A minibinder against an RlpA-like protein, mutation by mutation

The starting design is a 76-residue minibinder that sets its beta sheet against a loop-rich surface of its target, an RlpA-like double-psi beta-barrel domain-containing protein from Sordariomycetidae. All structures and effects on binding here are computed predictions, presumably reasonable guesses but not measurements.

Target sequence: MQFRVATIALLVSAVAGAALPAEAEAGNEARGLIEARANGDITWYNVGLGACGKQNVDTDLIVALNKADFDPHTPNGNPNNNKLCGKKMRVSYNGKSVDVTLRDRCAGCKKGDVDLSPAAFKKLAPLGNGRVKGSWKWL

Starting design: QNNMLYFEIPVTFKGVEQLAEVEYRPGGTFSLRVLDKNGEEAVYQYAADEEVSDDVKDAIEAIKAKAEELKKEREQ

This is the structural model for those sequences.
């Protein structure tokens, strides 16, 4: 009697599948998404009316994303509705980084490239550098 | 080095006759604010040498021509 009760309790613990690490699988999926990184040229430009439909000023910390990475997320042909608009990005160069908001599209950029507001680029390098090679990731 | 040009120009853009607001950069890349076919605001951008679809071609040419006119006025 006693060992039958213990056997049932052990089977419930073992069979319940509660030992399956569902949290570990969810954690791995989330980590994979946040570690996606791209490499490219980092430039700067004088900002203004952005593809996300807002006016920006050179003192804002914003980024224009190359059209190859931007355009797949534009529904119905209106860039203002791009699903990436407003997302934060961390841009890195030479051991420095800056967090920027996606506000614009870079029509003249190649895949992987980003074009920063002057204020954002200054966090990474002097404006006179013009173009540097770096990386970025979504936050 | 903020030599951007700002102007408004009448266009037919994606089948809609309207006044487009344009920001034109020295390198020839520009942004325009227009209404889309659903009447919602949209900001489109074109590179200087970008091939464009027929439904925007005349608008893009008019924008470039206006930008060249304004650049010449600034020479003085």
């Amino acid at each position: 009697m006693q060992f039958r009760v213990a056997t049932i309790a052990l089977l419930v613990s073992a069979v319940a599948g509660a030992a399956l690490p569902a949290e570990a699988e969810a954690g791995n999926e989330a980590r994979g998404l946040i570690e996606a990184r791209a490499n490219g040229d980092i430039t700067w430009y004088n900002v203004g009316l952005g593809a996300c439909g807002k006016q920006n000023v050179d003192t804002d910390l914003i980024v224009a994303l190359n059209k190859a990475d931007f355009d797949p997320h534009t529904p119905n042909g209106n860039p203002n509705n791009n699903k990436l608009c407003g997302k934060k990005m961390r841009v890195s160069y030479n051991g420095k980084s800056v967090d920027v908001t996606l506000r614009d599209r870079c029509a003249g950029c190649k895949k992987g490239d980003v074009d920063l507001s002057p204020a954002a680029f200054k966090k990474l390098a002097p404006l006179g550098n013009g173009r540097v090679k770096g990386s970025w990731k979504w936050l | 080095q903020n030599n951007m040009l700002y102007f408004e120009i009448p266009v037919t853009f994606k089948g809609v006759e309207q006044l487009a607001e344009v920001e034109y950069r020295p390198g020839g890349t520009f942004s325009l604010r227009v209404l889309d076919k659903n009447g919602e605001e949209a900001v489109y951008q074109y590179a200087a040498d970008e091939e464009v679809s027929d439904d925007v071609k005349d608008a893009i040419e008019a924008i470039k021509a206006k930008a060249e006119e304004l650049k010449k006025e600034r020479e003085q």

The binder's fourth strand, from Glu41 to Gln45, hydrogen-bonds through its backbone to target Asn78, Asn80 and Arg105. Binder Glu23, Arg33 and Val43 gather around target Leu49, while binder Arg25 lies against target Tyr45. This design begins as the current lead.

The first trial evaluates Ala42→Arg, and the result is predicted to be a far looser binder than the current lead. The alanine, in the fourth strand, rests against target Asn78. With arginine the binder cannot be placed reliably, which suggests too little room for a long, charged side chain.

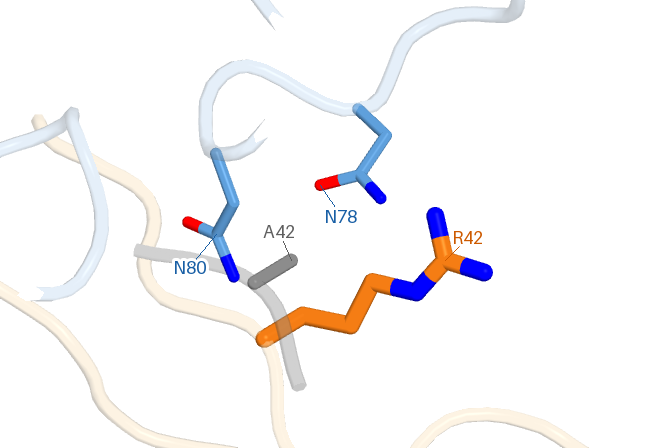
Ala42→Arg, with the old side chain gray, the new one orange, and target Asn78 and Asn80 blue. Throughout, dashed lines are the polar contacts of just the one model drawn; the description keeps to bonds found in a majority of the models.

Predicted binding after Leu19→Glu/Glu41→Asp is stronger, and this variant becomes the current lead. Binder position 19, in the second strand, has no lasting contact with the target before or after. Asp41 keeps the backbone hydrogen bonds to target Asn78 and Asn80. The contacts do not explain the gain, and neither mutation can be credited alone.

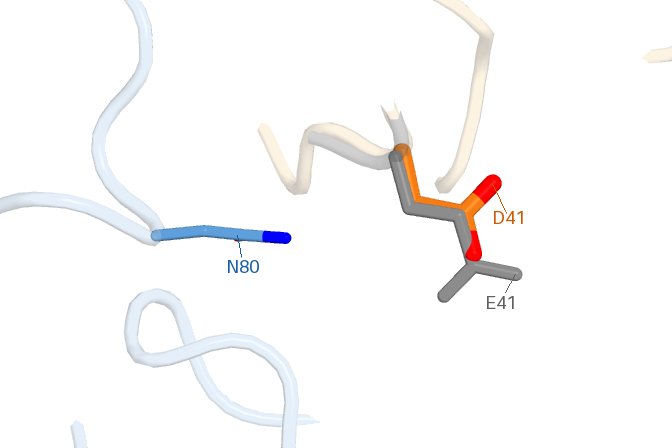
Glu41→Asp beside target Asn80.

In the Asp36→Glu variant, the modelled association with the target is much weaker. Asp36, in the third strand, hydrogen-bonds to target Asn78, which glutamate only grazes. The charge is the same, so the extra methylene probably carries the carboxylate out of position.

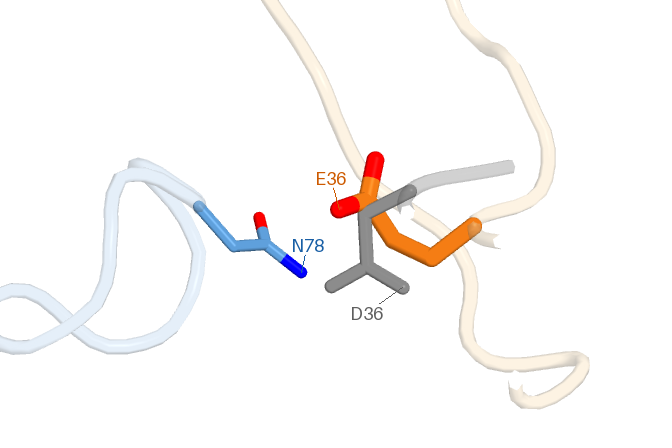
Asp36→Glu beside target Asn78.

In the Glu23→Arg variant, the binder's predicted hold is far weaker. Glu23, in the second strand, lies against target Gly48 and Leu49 and hydrogen-bonds to the Leu49 backbone. Arginine leaves no dependable binding arrangement, perhaps because a bulky, positive hydrogen-bond donor replaces an acceptor.

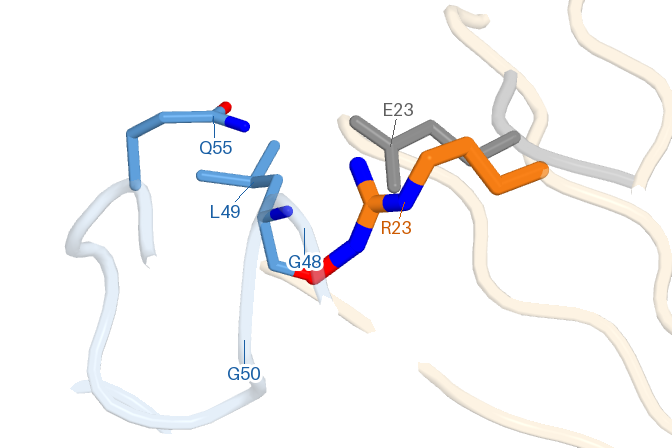
Glu23→Arg with target Gly48, Leu49, Gly50 and Gln55.

Swapped into the current lead, Glu23→Asn leaves computed binding about the same and is not kept. Asparagine preserves the Leu49 contacts and adds a hydrogen bond to target Gln55. The binder shifts, and its Ser31 and Arg33 bond to the backbones of target Leu49 and Gly53, respectively. Extra hydrogen bonds need not add up to a predicted gain.

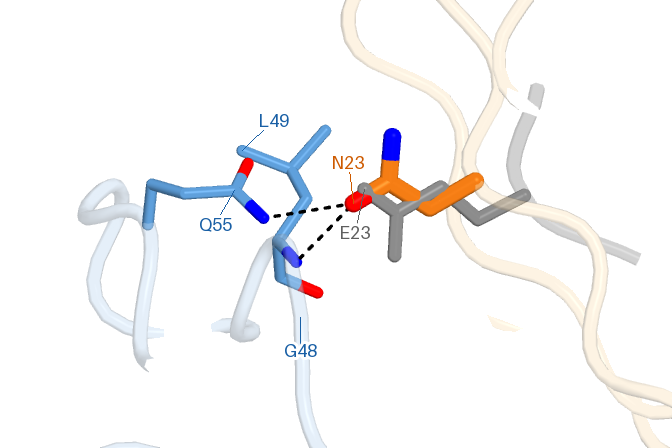
Glu23→Asn with target Gly48, Leu49 and Gln55.

In predicted binding, the Glu23→Asp variant is improved, and it becomes the current lead. Aspartate still touches target Leu49 and bonds to its backbone, and binder Ser31 now bonds there too. Asparagine also recruits Ser31, so the advantage may lie in combining a short side chain with a negative charge.

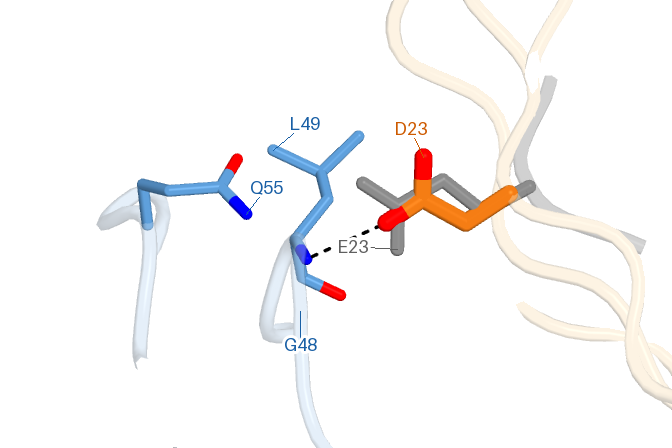
Glu23→Asp with target Gly48, Leu49 and Gln55.

The next trial evaluates Glu50→Gln, giving what is expected to be a much looser binder. Glu50, in a binder loop, brushes target Lys67 and Ala107, whereas glutamine makes no consistent contact. Binder Ser31 settles against target Leu49, but the backbone of binder Gln45 loses its bond to target Arg105. A lost attraction to Lys67 may explain why so light a contact matters.

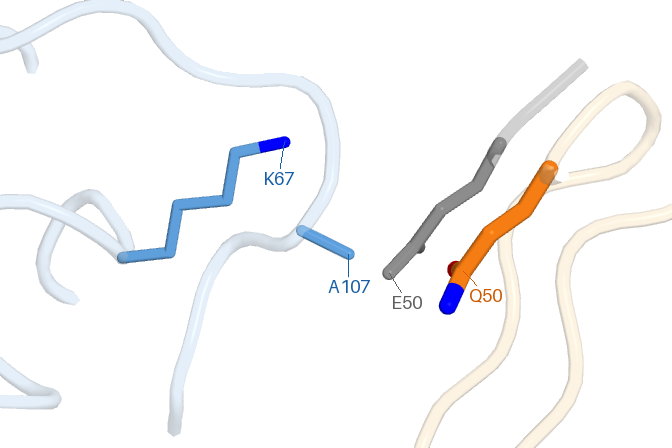
Glu50→Gln with target Lys67 and Ala107.

Modelled binding after Arg25→Lys is far weaker. At this second-strand position, lysine still leans on target Tyr45 but loses the hydrogen bond to the target Asn46 backbone. The bond from the binder's Gln45 backbone to target Arg105 also disappears. Arginine's flat, donor-rich guanidinium group seems to supply something that charge alone does not.

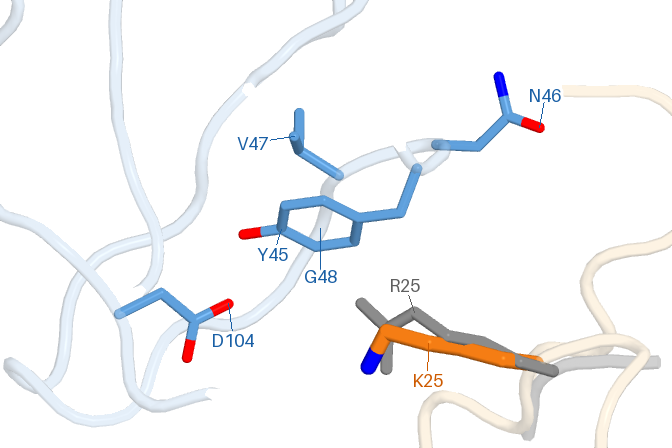
Arg25→Lys with target Tyr45, Asn46 and nearby residues.

In the Asp41→Gly variant, the predicted association is much weaker. Asp41 bonds to target Asn78 and Asn80 through its backbone, yet with glycine no convincing complex emerges. Glycine's flexibility probably unsettles the strand that presents this backbone.

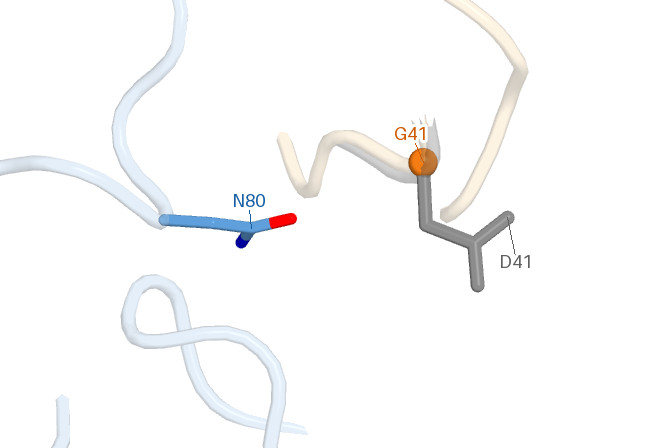
Asp41→Gly beside target Asn80.

In the Ala42→Gly variant, the binder's computed hold is far weaker. Without its methyl group, the residue merely skims target Asn78 and Asn80, although binder Tyr44 gains contact with Asn78. Together with the arginine result, this suggests that position 42 needs a small side chain that both fills space and steadies the strand.

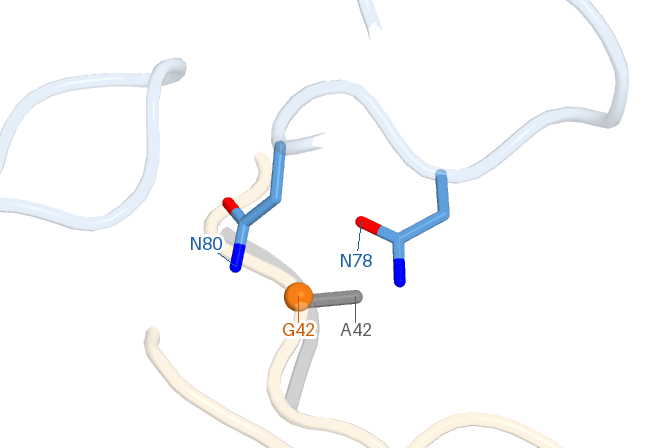
Ala42→Gly with target Asn78 and Asn80.

Introduced into the current lead, Glu21→Val/Asp23→Ser is predicted to impair binding. Binder position 21, in the second strand, only grazes target Leu49 either way, while Ser23 gives up aspartate's hydrogen bond and close packing there. Binder Arg33 also leaves Leu49, and binder Tyr44 loses its bond to the target Gly77 backbone. Serine may be too short, but the two mutations' effects cannot be separated.

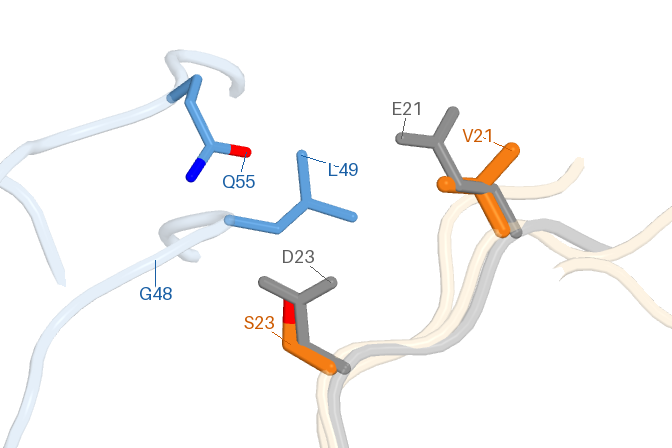
Glu21→Val/Asp23→Ser with target Gly48, Leu49 and Gln55.

In modelled binding, the Ala47→Arg variant is impaired. Ala47, in a binder loop, sits against target Ala107. Arginine instead meets target Gly108 and comes close to the positive target Lys67. Bulk and charge repulsion plausibly outweigh new packing between binder Ser31 and target Leu49.

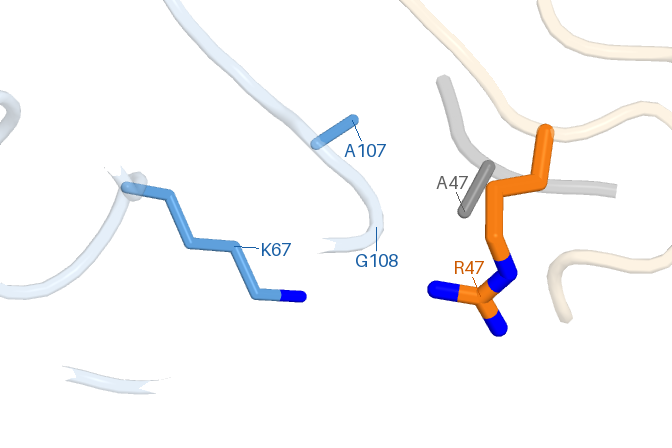
Ala47→Arg with target Lys67, Ala107 and Gly108.

Ser31→Thr is evaluated next, and the result is predicted to be a far looser binder. Ser31, in the third strand, hydrogen-bonds to the target Leu49 backbone. Threonine retains a hydroxyl, but the binder's placement becomes uncertain, possibly because the added methyl crowds the site or turns the hydroxyl away.

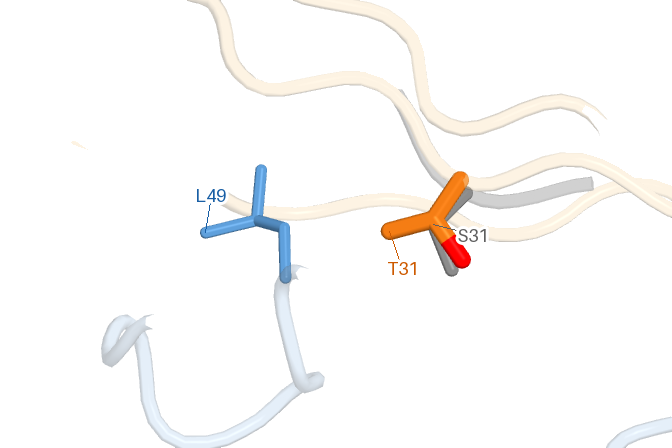
Ser31→Thr beside target Leu49.

Computed binding after Met4→Gln/Arg25→Lys is weaker. Met4, in a binder loop, rests on target Asn46, whereas glutamine bonds to the target Val47 backbone. Lys25 this time keeps both the contact with target Tyr45 and the bond to Asn46. Binder Ser31 and Arg33 gain contacts, but the binder's Gln45 backbone again loses target Arg105. The setback is smaller than with Arg25→Lys alone, so Gln4 may partly compensate.

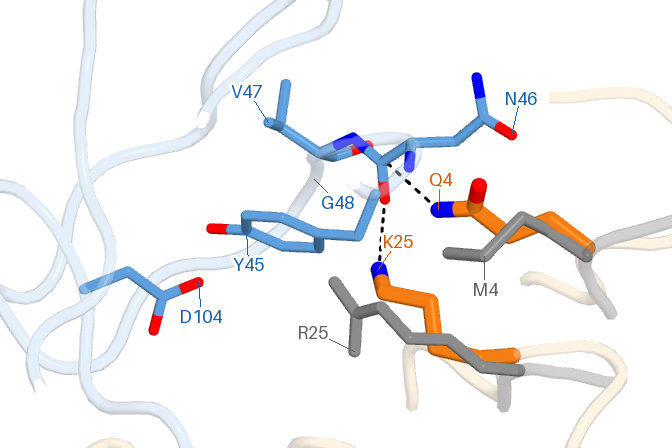
Met4→Gln/Arg25→Lys with target Tyr45, Asn46, Val47 and nearby residues.

In the Gln45→Thr variant, the predicted association is stronger, and it becomes the current lead. Glutamine touches target Ala51 and Arg105 and hydrogen-bonds to target Asp104 and Arg105. Threonine engages only Arg105, bonding through both its backbone and its side chain. Beta-branched residues favor strands, so threonine may make up for the lost contacts by steadying the fourth strand.

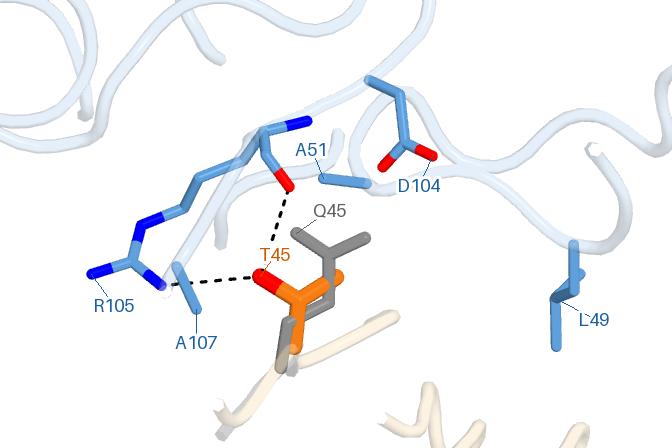
Gln45→Thr with target Ala51, Asp104, Arg105 and nearby residues.

With Ala47→Arg now made alongside Thr45, the binder's modelled hold is far weaker than in the current lead. The packing against target Ala107 is lost, arginine scarcely reaches target Gly108, and the binder shifts. Arginine fares poorly in both backgrounds, suggesting that this spot suits a small residue.

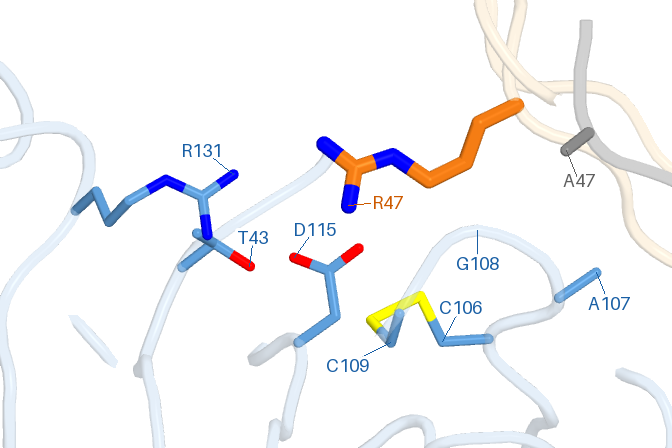
Ala47→Arg with target Ala107, Gly108, Arg131 and nearby residues.

The best design overall carries Leu19→Glu/Glu23→Asp/Glu41→Asp/Gln45→Thr. It is predicted to bind far better than the starting design, and its interface is modelled with confidence.

Final design: QNNMLYFEIPVTFKGVEQEAEVDYRPGGTFSLRVLDKNGEDAVYTYAADEEVSDDVKDAIEAIKAKAEELKKEREQ

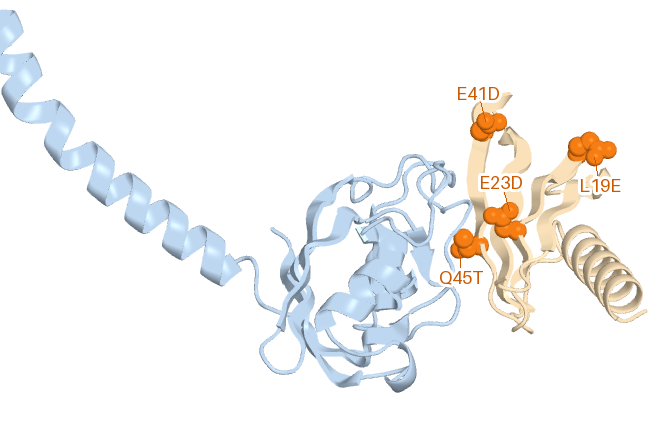
The final complex, with the target pale blue, the binder pale orange and the mutated side chains as orange spheres.

Against this target, the predictions favor a well-ordered strand at binder positions 41 to 45 whose backbone bonds to target Asn78, Asn80 and Arg105. They prefer alanine at 42 and threonine at 45, with a short aspartate at 36 reaching Asn78. Binder Val43 and Tyr44 cover target Leu49 and Pro79, respectively, though neither is varied here. At the target's Tyr45 to Leu49 loop, the favored binder residues are aspartate at 23, serine at 31 and arginine at 25. Near target Ala107 and Lys67, they are a small alanine at 47 and an acidic glutamate at 50.

The predictions disfavor glycine at binder positions 41 and 42 and arginine at 23, 42 and 47. They also warn against seemingly conservative swaps at 25, 31, 36 and 50, where exact length, shape or charge appears to matter.